# Fitting a nanobody to the N-terminal loop of a MaoC family dehydratase

The most distinctive residue in this site was a proline, the last of three closely spaced ones in the N-terminal loop of a bacterial MaoC family dehydratase. Proline stiffens a chain and offers a small nonpolar ring to pack against, but it has no backbone NH to donate to a hydrogen bond. The site took in this loop, the end of a helix and parts of the neighboring strands.

Target sequence: MTEPDTPLPTLTHTVRAAAMMPIADILRDPNPIHLDPAAVKAAGLGDRVINQGPANLAYVMNMLATAFPDHRLEQMESRFLANVRDGDTVEAGGMITAHEGDRITCDVWLNVADAGPAVKGRVTLVRR

Starting nanobody (VHH, 112 residues): EVQLVESGGGLVQAGGSLRLSCVASGITISSSLMAWYRQPPGNERDWVATIIGIATNYADSVKGRFTVSRDNAKNTLYLQMNSLEPEDTATYYCWDRDRKIWGQGTLVTVSS

This is the structural model for those sequences.
Amino acid sequence: MTEPDTPLPTLTHTVRAAAMMPIADILRDPNPIHLDPAAVKAAGLGDRVINQGPANLAYVMNMLATAFPDHRLEQMESRFLANVRDGDTVEAGGMITAHEGDRITCDVWLNVADAGPAVKGRVTLVRR
Amino acid sequence: EVQLVESGGGLVQAGGSLRLSCVASGITISSSLMAWYRQPPGNERDWVATIIGIATNYADSVKGRFTVSRDNAKNTLYLQMNSLEPEDTATYYCWDRDRKIWGQGTLVTVSS
Repeated sequence: MTEPDTPLPTLTHTVRAAAMMPIADILRDPNPIHLDPAAVKAAGLGDRVINQGPANLAYVMNMLATAFPDHRLEQMESRFLANVRDGDTVEAGGMITAHEGDRITCDVWLNVADAGPAVKGRVTLVRR
Repeated sequence: EVQLVESGGGLVQAGGSLRLSCVASGITISSSLMAWYRQPPGNERDWVATIIGIATNYADSVKGRFTVSRDNAKNTLYLQMNSLEPEDTATYYCWDRDRKIWGQGTLVTVSS
């Protein structure tokens, strides 16, 4: 038998606007779409603040750390496909697509419940 | 000697239930990423469920009907299968991803 693609257990998180303010400070990103619903509406982007891209990647990284506590991230490629907003439930998941020696390759994603993918990516993990 | 041994398969009528067991020997599975796969007659092996620690994931076709669990004291992986359908007919295999080992499988036949 060849080695199968193995889906990973997922991690679910509810996005909170209150968490975006500290992240805006850390990233030095004053863009009001992360902080002010009126700015989001004025920009034609809906009525809920939009989560920062690096925070969306962190949900994926937390899922990987849970599944692979004895590995480290060697490489990550990602594409941002849609906005994640205050109040959204997101689900980080992945699938092992190759396991060669000390290296594991996974496809990874972040999906917004009832809306679809917000992040898609590929990672390489190596044993510590 | 390291091995995984599945049991609990058999013939069951549609709507019935079965519980599969996968007993590990020579290794401890409590920290492994474990999975159930199934191979319908004449078809490719399909993923059914994954477990690591208490976190689980299921194929869409079995969500709500099947439950994967682990008893660490008995070093055993379980698959509880409820509301069985003829399409669930397959040989069911236990997989330890960390060690890349398969069990020999247990046949489940669901009759209409």

Every structure and binding change described here came from a computational model judging predicted interfaces, and none was measured. Numbering runs sequentially along each chain and follows no antibody scheme.

In the starting model, the binder's framework residues Tyr37, Arg45, Trp47 and Trp102 lay along the target's Met1 to Pro7. CDR2 gathered around target Pro9, the proline in question, while CDR3 reached target Glu3, Pro4, Ile96 and His99. Each variant was made from the best design so far.

## 1. I52V/K100R

The binder bearing I52V/K100R outperformed the starting design in predicted binding. In CDR2, Val52 kept the contacts that isoleucine had made with target Pro9 and Ala67, using one carbon fewer. In CDR3, Arg100 preserved lysine's salt bridge to target Glu3 and its packing against Glu3 and His99, although the hydrogen bond to the His99 backbone dropped out.

Both edits were conservative, and the contacts did not explain the gain. Since they came together, neither could take the credit alone. Both were carried forward.

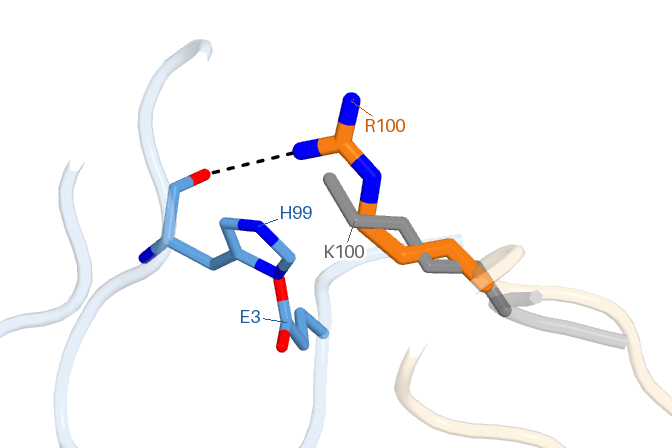
K100R beside target Glu3 and His99, with the old side chain in gray, the new one in orange and the target's residues in blue. Dashes in these pictures mark polar contacts in a single prediction; some don't hold up in repeat predictions, and the text doesn't count them.

## 2. V52Y

The V52Y variant was expected to show far weaker binding than the best design so far. Binder Val52 had nestled against target Pro9 and Ala67, where loop and helix met, and with tyrosine there the model found no reliable placement for the nanobody. A spot that accepted isoleucine and valine probably lacked room for a large, rigid ring. Valine stayed.

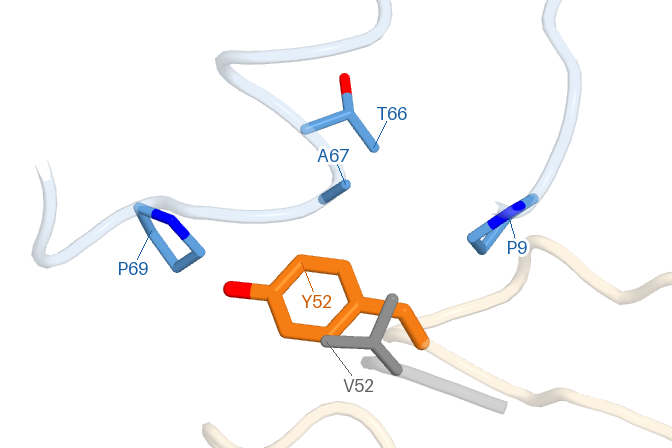
V52Y with target Pro9, Thr66, Ala67 and Pro69.

## 3. A55V

The computed effect of A55V on binding was strongly unfavorable. The methyl group of CDR2 Ala55 had rested on target Pro9, but the valine variant gave no trustworthy complex to inspect. Valine branches right next to the backbone, so it may have crowded the proline or strained the turn of CDR2. Alanine was retained.

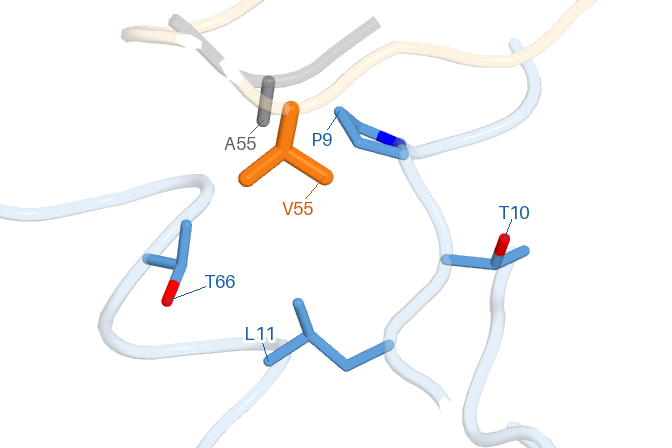
A55V with target Pro9, Thr10, Leu11 and Thr66.

## 4. L33P

Following L33P, the binder was predicted to bind the target much more weakly. Leu33, in CDR1, had only grazed target Thr6, Leu8, Ala67 and Ile96, yet the proline variant could not be placed with any certainty. Proline removes a backbone NH and restricts the chain's angles, so the damage may have involved the nanobody's own shape as well as those light contacts. The edit was dropped.

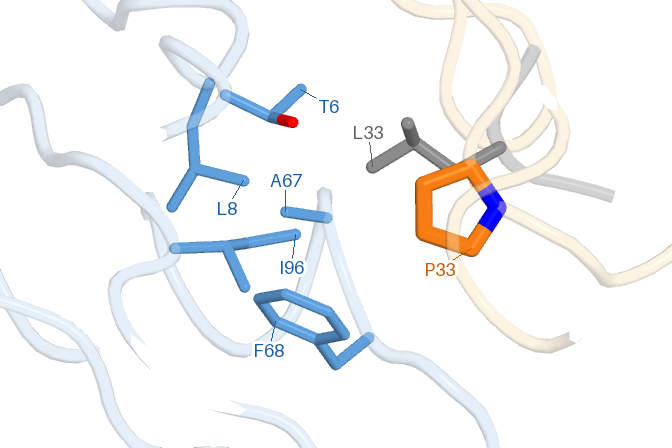
L33P among target Thr6, Leu8, Ala67, Phe68 and Ile96.

## 5. N57G

The binder bearing N57G underperformed the best design so far in the predictions. CDR2 Asn57 had hydrogen-bonded to the backbone of target Leu8 and packed against Leu8 and Pro9, whereas glycine merely brushed Pro9. Elsewhere, binder Arg97 gained a salt bridge to target Glu3 and lost its contact with target Phe68.

An extended loop leaves backbone groups exposed, and a short amide is a natural partner for them. Losing that pairing was the likeliest cost. Asn57 stayed.

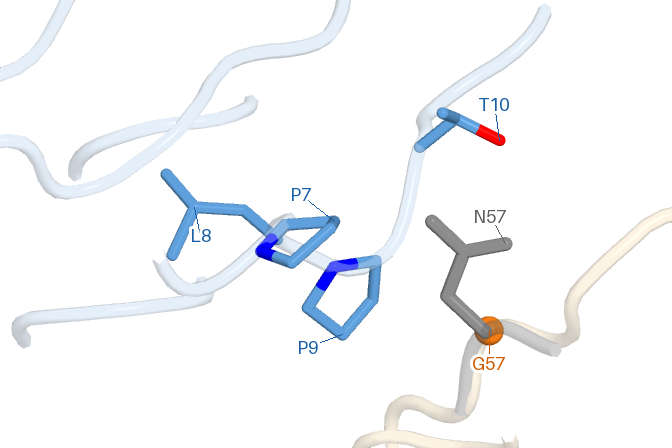
N57G alongside target Pro7, Leu8, Pro9 and Thr10.

## 6. I54E

The I54E variant was expected to bind more strongly than the best design so far. Neither isoleucine nor glutamate at this CDR2 position kept up any contact with the target. The differences appeared in CDR3, where Asp98 gained a salt bridge to target Arg127 and Trp95 lost its packing against target Glu3 and Pro4.

Glutamate generally suits a solvent-facing position better than isoleucine does, but no direct contact explained the improvement. Glu54 was carried forward with Val52 and Arg100.

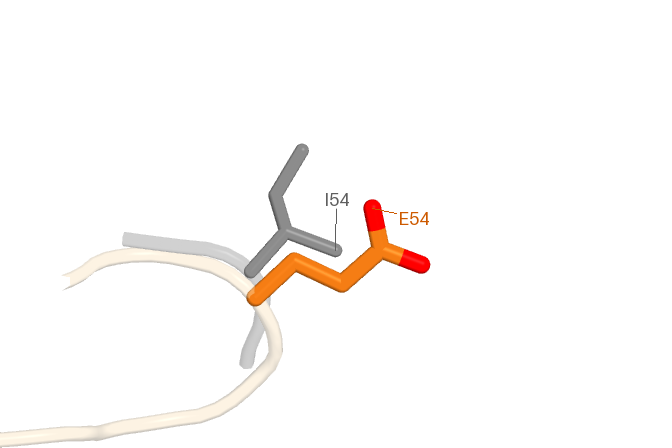
I54E, with no target residue near enough to be drawn.

## 7. L33N/R100L

The modelled effect of L33N/R100L on binding was heavily unfavorable, and no dependable complex emerged. Asparagine put a polar amide where binder Leu33 had skimmed a mostly nonpolar patch of the target. Leucine at binder position 100 removed the positive charge that had paired with target Glu3, along with the long side chain that had lain against target His99. Either edit could have been responsible, and neither was kept.

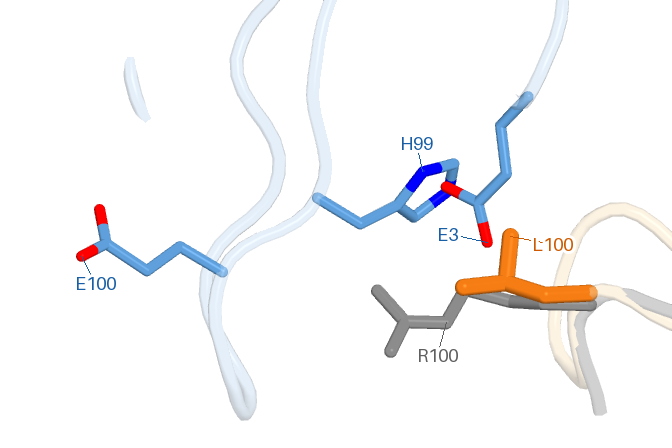
R100L near target Glu3, His99 and Glu100, with the variant laid onto the earlier design's pose.

## 8. L33V

Following L33V, predicted binding was far weaker than for the best design so far. Binder Val33 packed against target Ile96, replacing leucine's light touches on target Thr6, Leu8, Ala67 and Ile96. Binder Trp95 traded target Thr6 for Pro4, and binder Arg97 no longer sat against target Ile104 or near Arg127.

Valine is still hydrophobic, so that property alone was evidently insufficient. Taken with the proline result, this suggested that leucine's reach and shape helped seat the surrounding residues, although the contacts did not account for so large a loss. Leu33 remained.

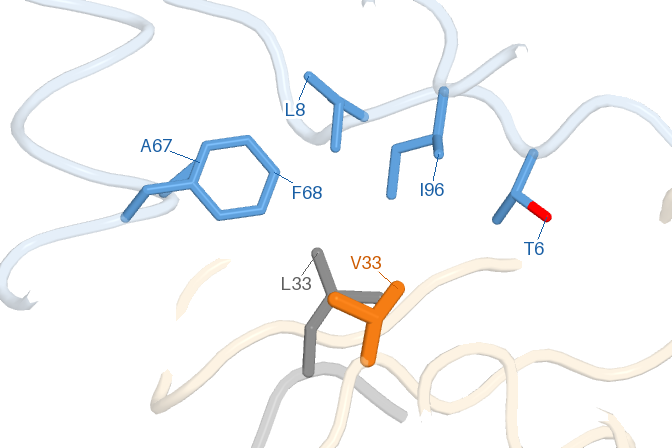
L33V among target Thr6, Leu8, Ala67, Phe68 and Ile96.

## 9. R97Q

The binder bearing R97Q outperformed the best design so far in computed binding. CDR3 Arg97 had lain against target Phe68, Ile96 and Ile104, with its positive charge close to that of target Arg127. Glutamine kept the Ile96 contact and hydrogen-bonded to target His99 through both its backbone and its side chain. Binder Trp95 also left target Thr6 and returned to Glu3 and Pro4.

The likely benefit was that a neutral amide relieved the charge repulsion while giving the histidine a polar partner. Gln97 joined Val52, Glu54 and Arg100 in the best design so far.

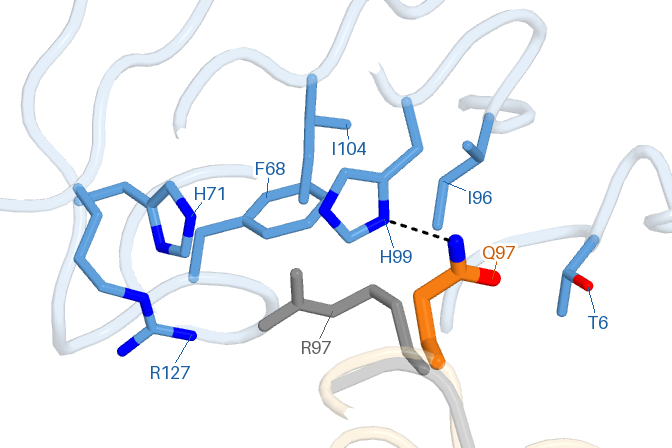
R97Q with target Thr6, Phe68, His71, Ile96, His99, Ile104 and Arg127.

## 10. T50Y

The T50Y variant was predicted to show much weaker binding than the best design so far. CDR2 Thr50 had hydrogen-bonded to the backbone of target Pro7 and leaned on Pro9. With tyrosine the nanobody shifted on the target, and the new side chain met target Thr6, Phe68 and Ile96 and bonded to the Ala67 backbone.

In that arrangement binder Leu33 gained contacts with target Ile96 and His99, and binder Trp47 with target Thr6. However, binder Val52 and Ala55 both came off target Pro9, and Val52 also left target Ala67. The new contacts apparently could not make up for dislodging CDR2 from the proline. Thr50 stayed.

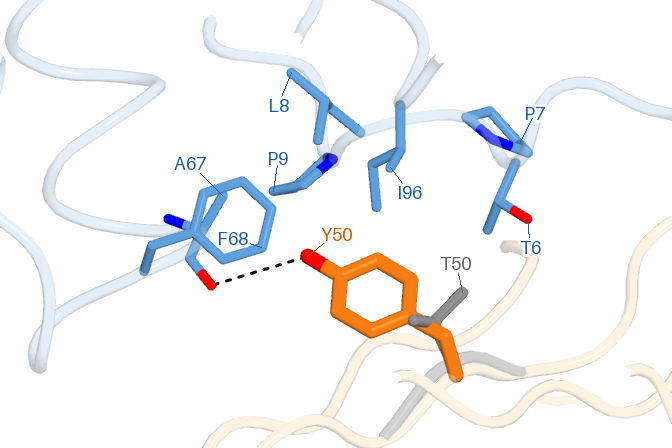
T50Y with target Thr6 to Pro9, Ala67, Phe68 and Ile96, the old binder laid onto the new pose.

## 11. N57D/R100I

For N57D/R100I, the predicted effect on binding was sharply unfavorable, and the model could not settle on a convincing complex. Aspartate resembles asparagine in shape but lacks its NH2 donor, which may have broken the bond from binder position 57 to the target's Leu8 backbone. Isoleucine's side chain could replace neither binder Arg100's salt bridge to target Glu3 nor the hydrogen bond that arginine by then made to the target's His99 backbone. The two effects could not be separated, and both edits were discarded.

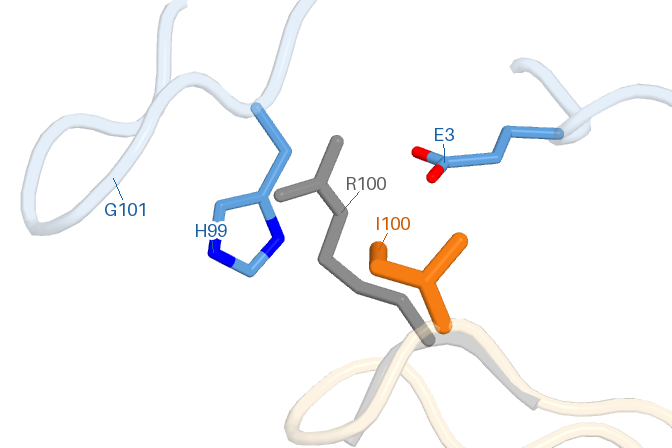
R100I near target Glu3, His99 and Gly101, with the variant laid onto the earlier design's pose.

## 12. Q97L

Following Q97L, the binder was modelled as binding more weakly. Leucine packed against target Phe68, Ile96 and Ile104, much as arginine once had, but gave up glutamine's hydrogen bonds to target His99. Binder Trp95 also lost contact with target Pro4, and binder Trp102 with target Met1.

Leucine carries no charge either, so neutrality alone seemed not to explain glutamine's advantage. Bonding to the histidine appeared more useful than extra nonpolar packing, and Gln97 was retained.

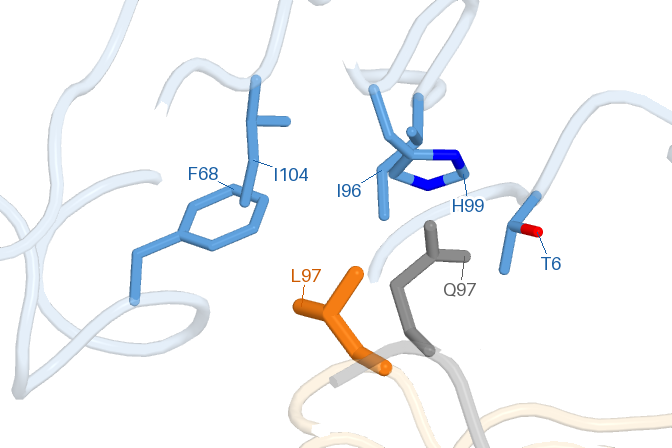
Q97L with target Thr6, Phe68, Ile96, His99 and Ile104.

## 13. S31N/A55G

The binder bearing S31N/A55G performed about like the best design so far in the predictions. CDR1 Ser31 had made only glancing contact with target Asp70, and asparagine found no lasting partner. In CDR2, removing the Ala55 methyl reduced its packing against target Pro9 to a faint touch. Both contacts looked dispensable, though a paired edit can hide effects that cancel. Neither edit was carried forward.

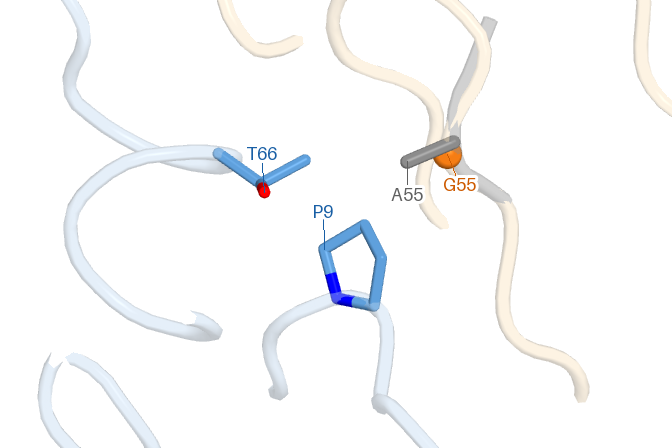
A55G beside target Pro9 and Thr66.

## 14. A35I

The A35I variant was expected to bind far more weakly than the best design so far. Binder Ala35, at the end of CDR1, had just reached target Thr6, and isoleucine left the model without a credible binding arrangement. A light contact need not mean there is space to fill: the larger, branched side chain probably collided with the target loop or with neighboring binder residues. Alanine stayed.

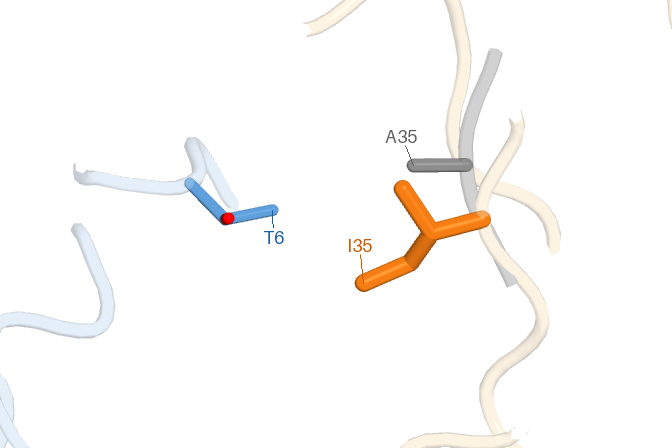
A35I next to target Thr6.

## 15. D98H

The computed effect of D98H on binding was essentially nil. CDR3 Asp98 had formed a salt bridge with target Arg127, whereas histidine only skimmed target His71, His99 and Arg127. The bridge therefore seemed to contribute little, as often happens when water competes for charged groups. This also cast doubt on it as the reason for the earlier gain with I54E. Asp98 was kept.

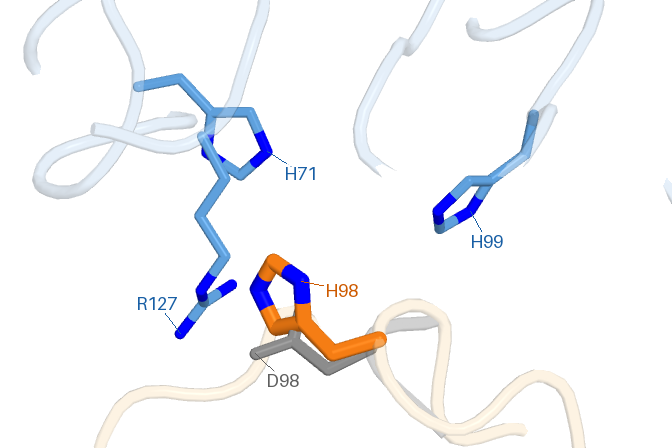
D98H with target His71, His99 and Arg127.

## 16. D98E

Following D98E, the binder was predicted to bind about as strongly as before. Glutamate, one methylene longer than aspartate, maintained the salt bridge to target Arg127. Together with the histidine result, this suggested that binder position 98 tolerated changes in both length and charge. With nothing gained, aspartate remained.

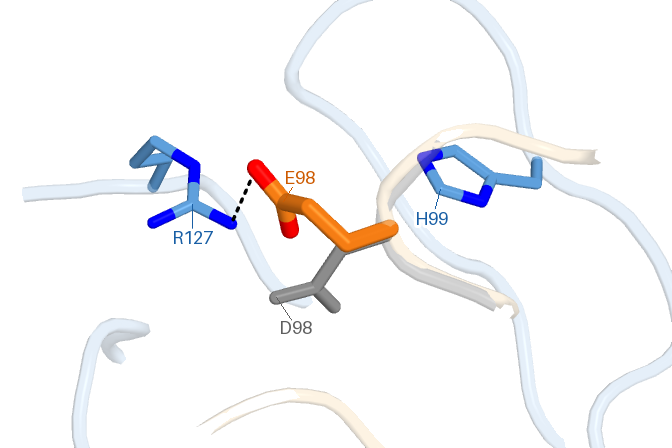
D98E with target His99 and Arg127.

## 17. A55G

The binder bearing A55G alone roughly matched the best design so far in modelled binding. Glycine again made only slight contact with target Pro9, and binder Asn57 lost its packing against that ring as well. With alanine and glycine about equal and valine far behind, binder position 55 seemed to need smallness more than it needed the methyl contact. Ala55 was left in place.

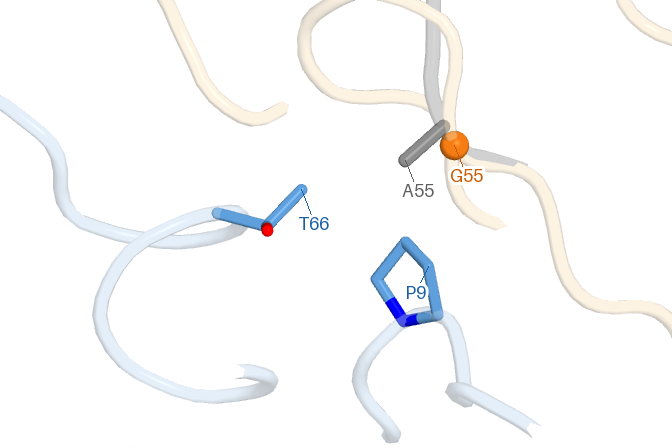
A55G with target Pro9 and Thr66.

## 18. N57F/W95H

The N57F/W95H variant was expected to show far weaker binding than the best design so far, and its position on the target was unresolved. Phenylalanine at binder position 57 put a bulky ring where an amide had bonded to the target's Leu8 backbone. Histidine at binder position 95 offered a smaller, more polar ring than the tryptophan that had covered target Glu3 and Pro4. Both were plausible costs, but their shares were unknown. Neither edit was kept.

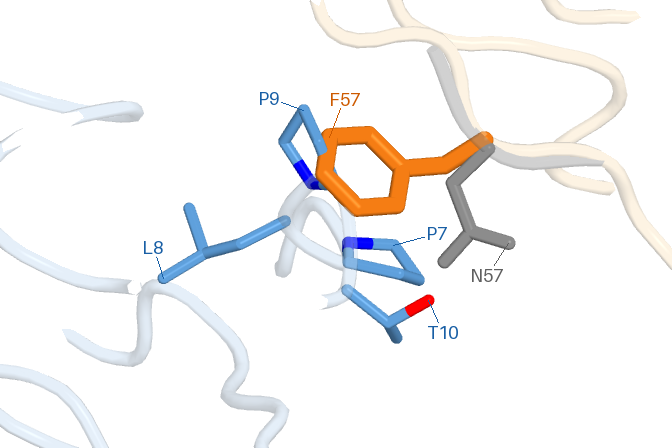
N57F alongside target Pro7, Leu8, Pro9 and Thr10, with the variant laid onto the earlier design's pose.

## 19. W95Y

The predicted effect of W95Y on binding was unfavorable. In CDR3, tyrosine kept tryptophan's packing against target Pro4 but lost that against Glu3, while binder Gln97 picked up a hydrogen bond to target Thr6. Aromatic faces pair well with proline rings, and the broader indole probably covered this stretch of loop more fully. Trp95 stayed.

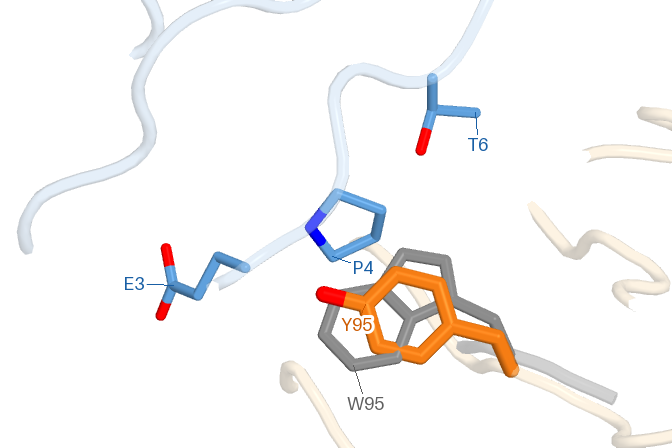
W95Y with target Glu3, Pro4 and Thr6.

## The resulting design

The best design overall was variant 9, carrying I52V/I54E/R97Q/K100R. Its predicted binding was far better than that of the starting nanobody, and its interface was modelled with confidence.

Final sequence: EVQLVESGGGLVQAGGSLRLSCVASGITISSSLMAWYRQPPGNERDWVATIVGEATNYADSVKGRFTVSRDNAKNTLYLQMNSLEPEDTATYYCWDQDRRIWGQGTLVTVSS

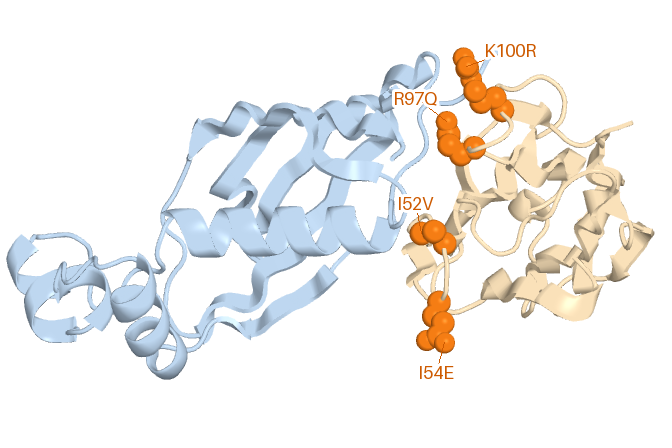
The whole final complex, with the target in pale blue, the binder in pale orange and the side chains that differ from the start as orange spheres.

## What this target wants from a binder

The predictions favored a binder that followed the target's N-terminal loop, with broad side chains near its beginning and compact ones around Pro9. Binder Trp95 covered target Glu3 and Pro4 and was preferred to tyrosine. Framework Tyr37, Arg45, Trp47 and Trp102 lined the target from Met1 to Pro7, though none of them was edited. Around target Pro9, the favored binder residues were a compact aliphatic at 52, alanine or glycine at 55, and Thr50 and Asn57 to hydrogen-bond with the loop's backbone.

In CDR3, the predictions preferred a neutral amide at 97, bonded to target His99, over either arginine or leucine. They were also consistent with keeping a positive charge at binder position 100 opposite target Glu3, although that position was only ever edited alongside another. Binder position 98 was permissive, and glutamate beat isoleucine at 54 without any steady contact with the target.

The clearest things to avoid, on these predictions, were added bulk at binder positions 35, 50, 52 and 55 and the replacement of Leu33. Binder Leu33 and Ala35 hardly touched the target, yet every edit tried at either came with a large predicted loss.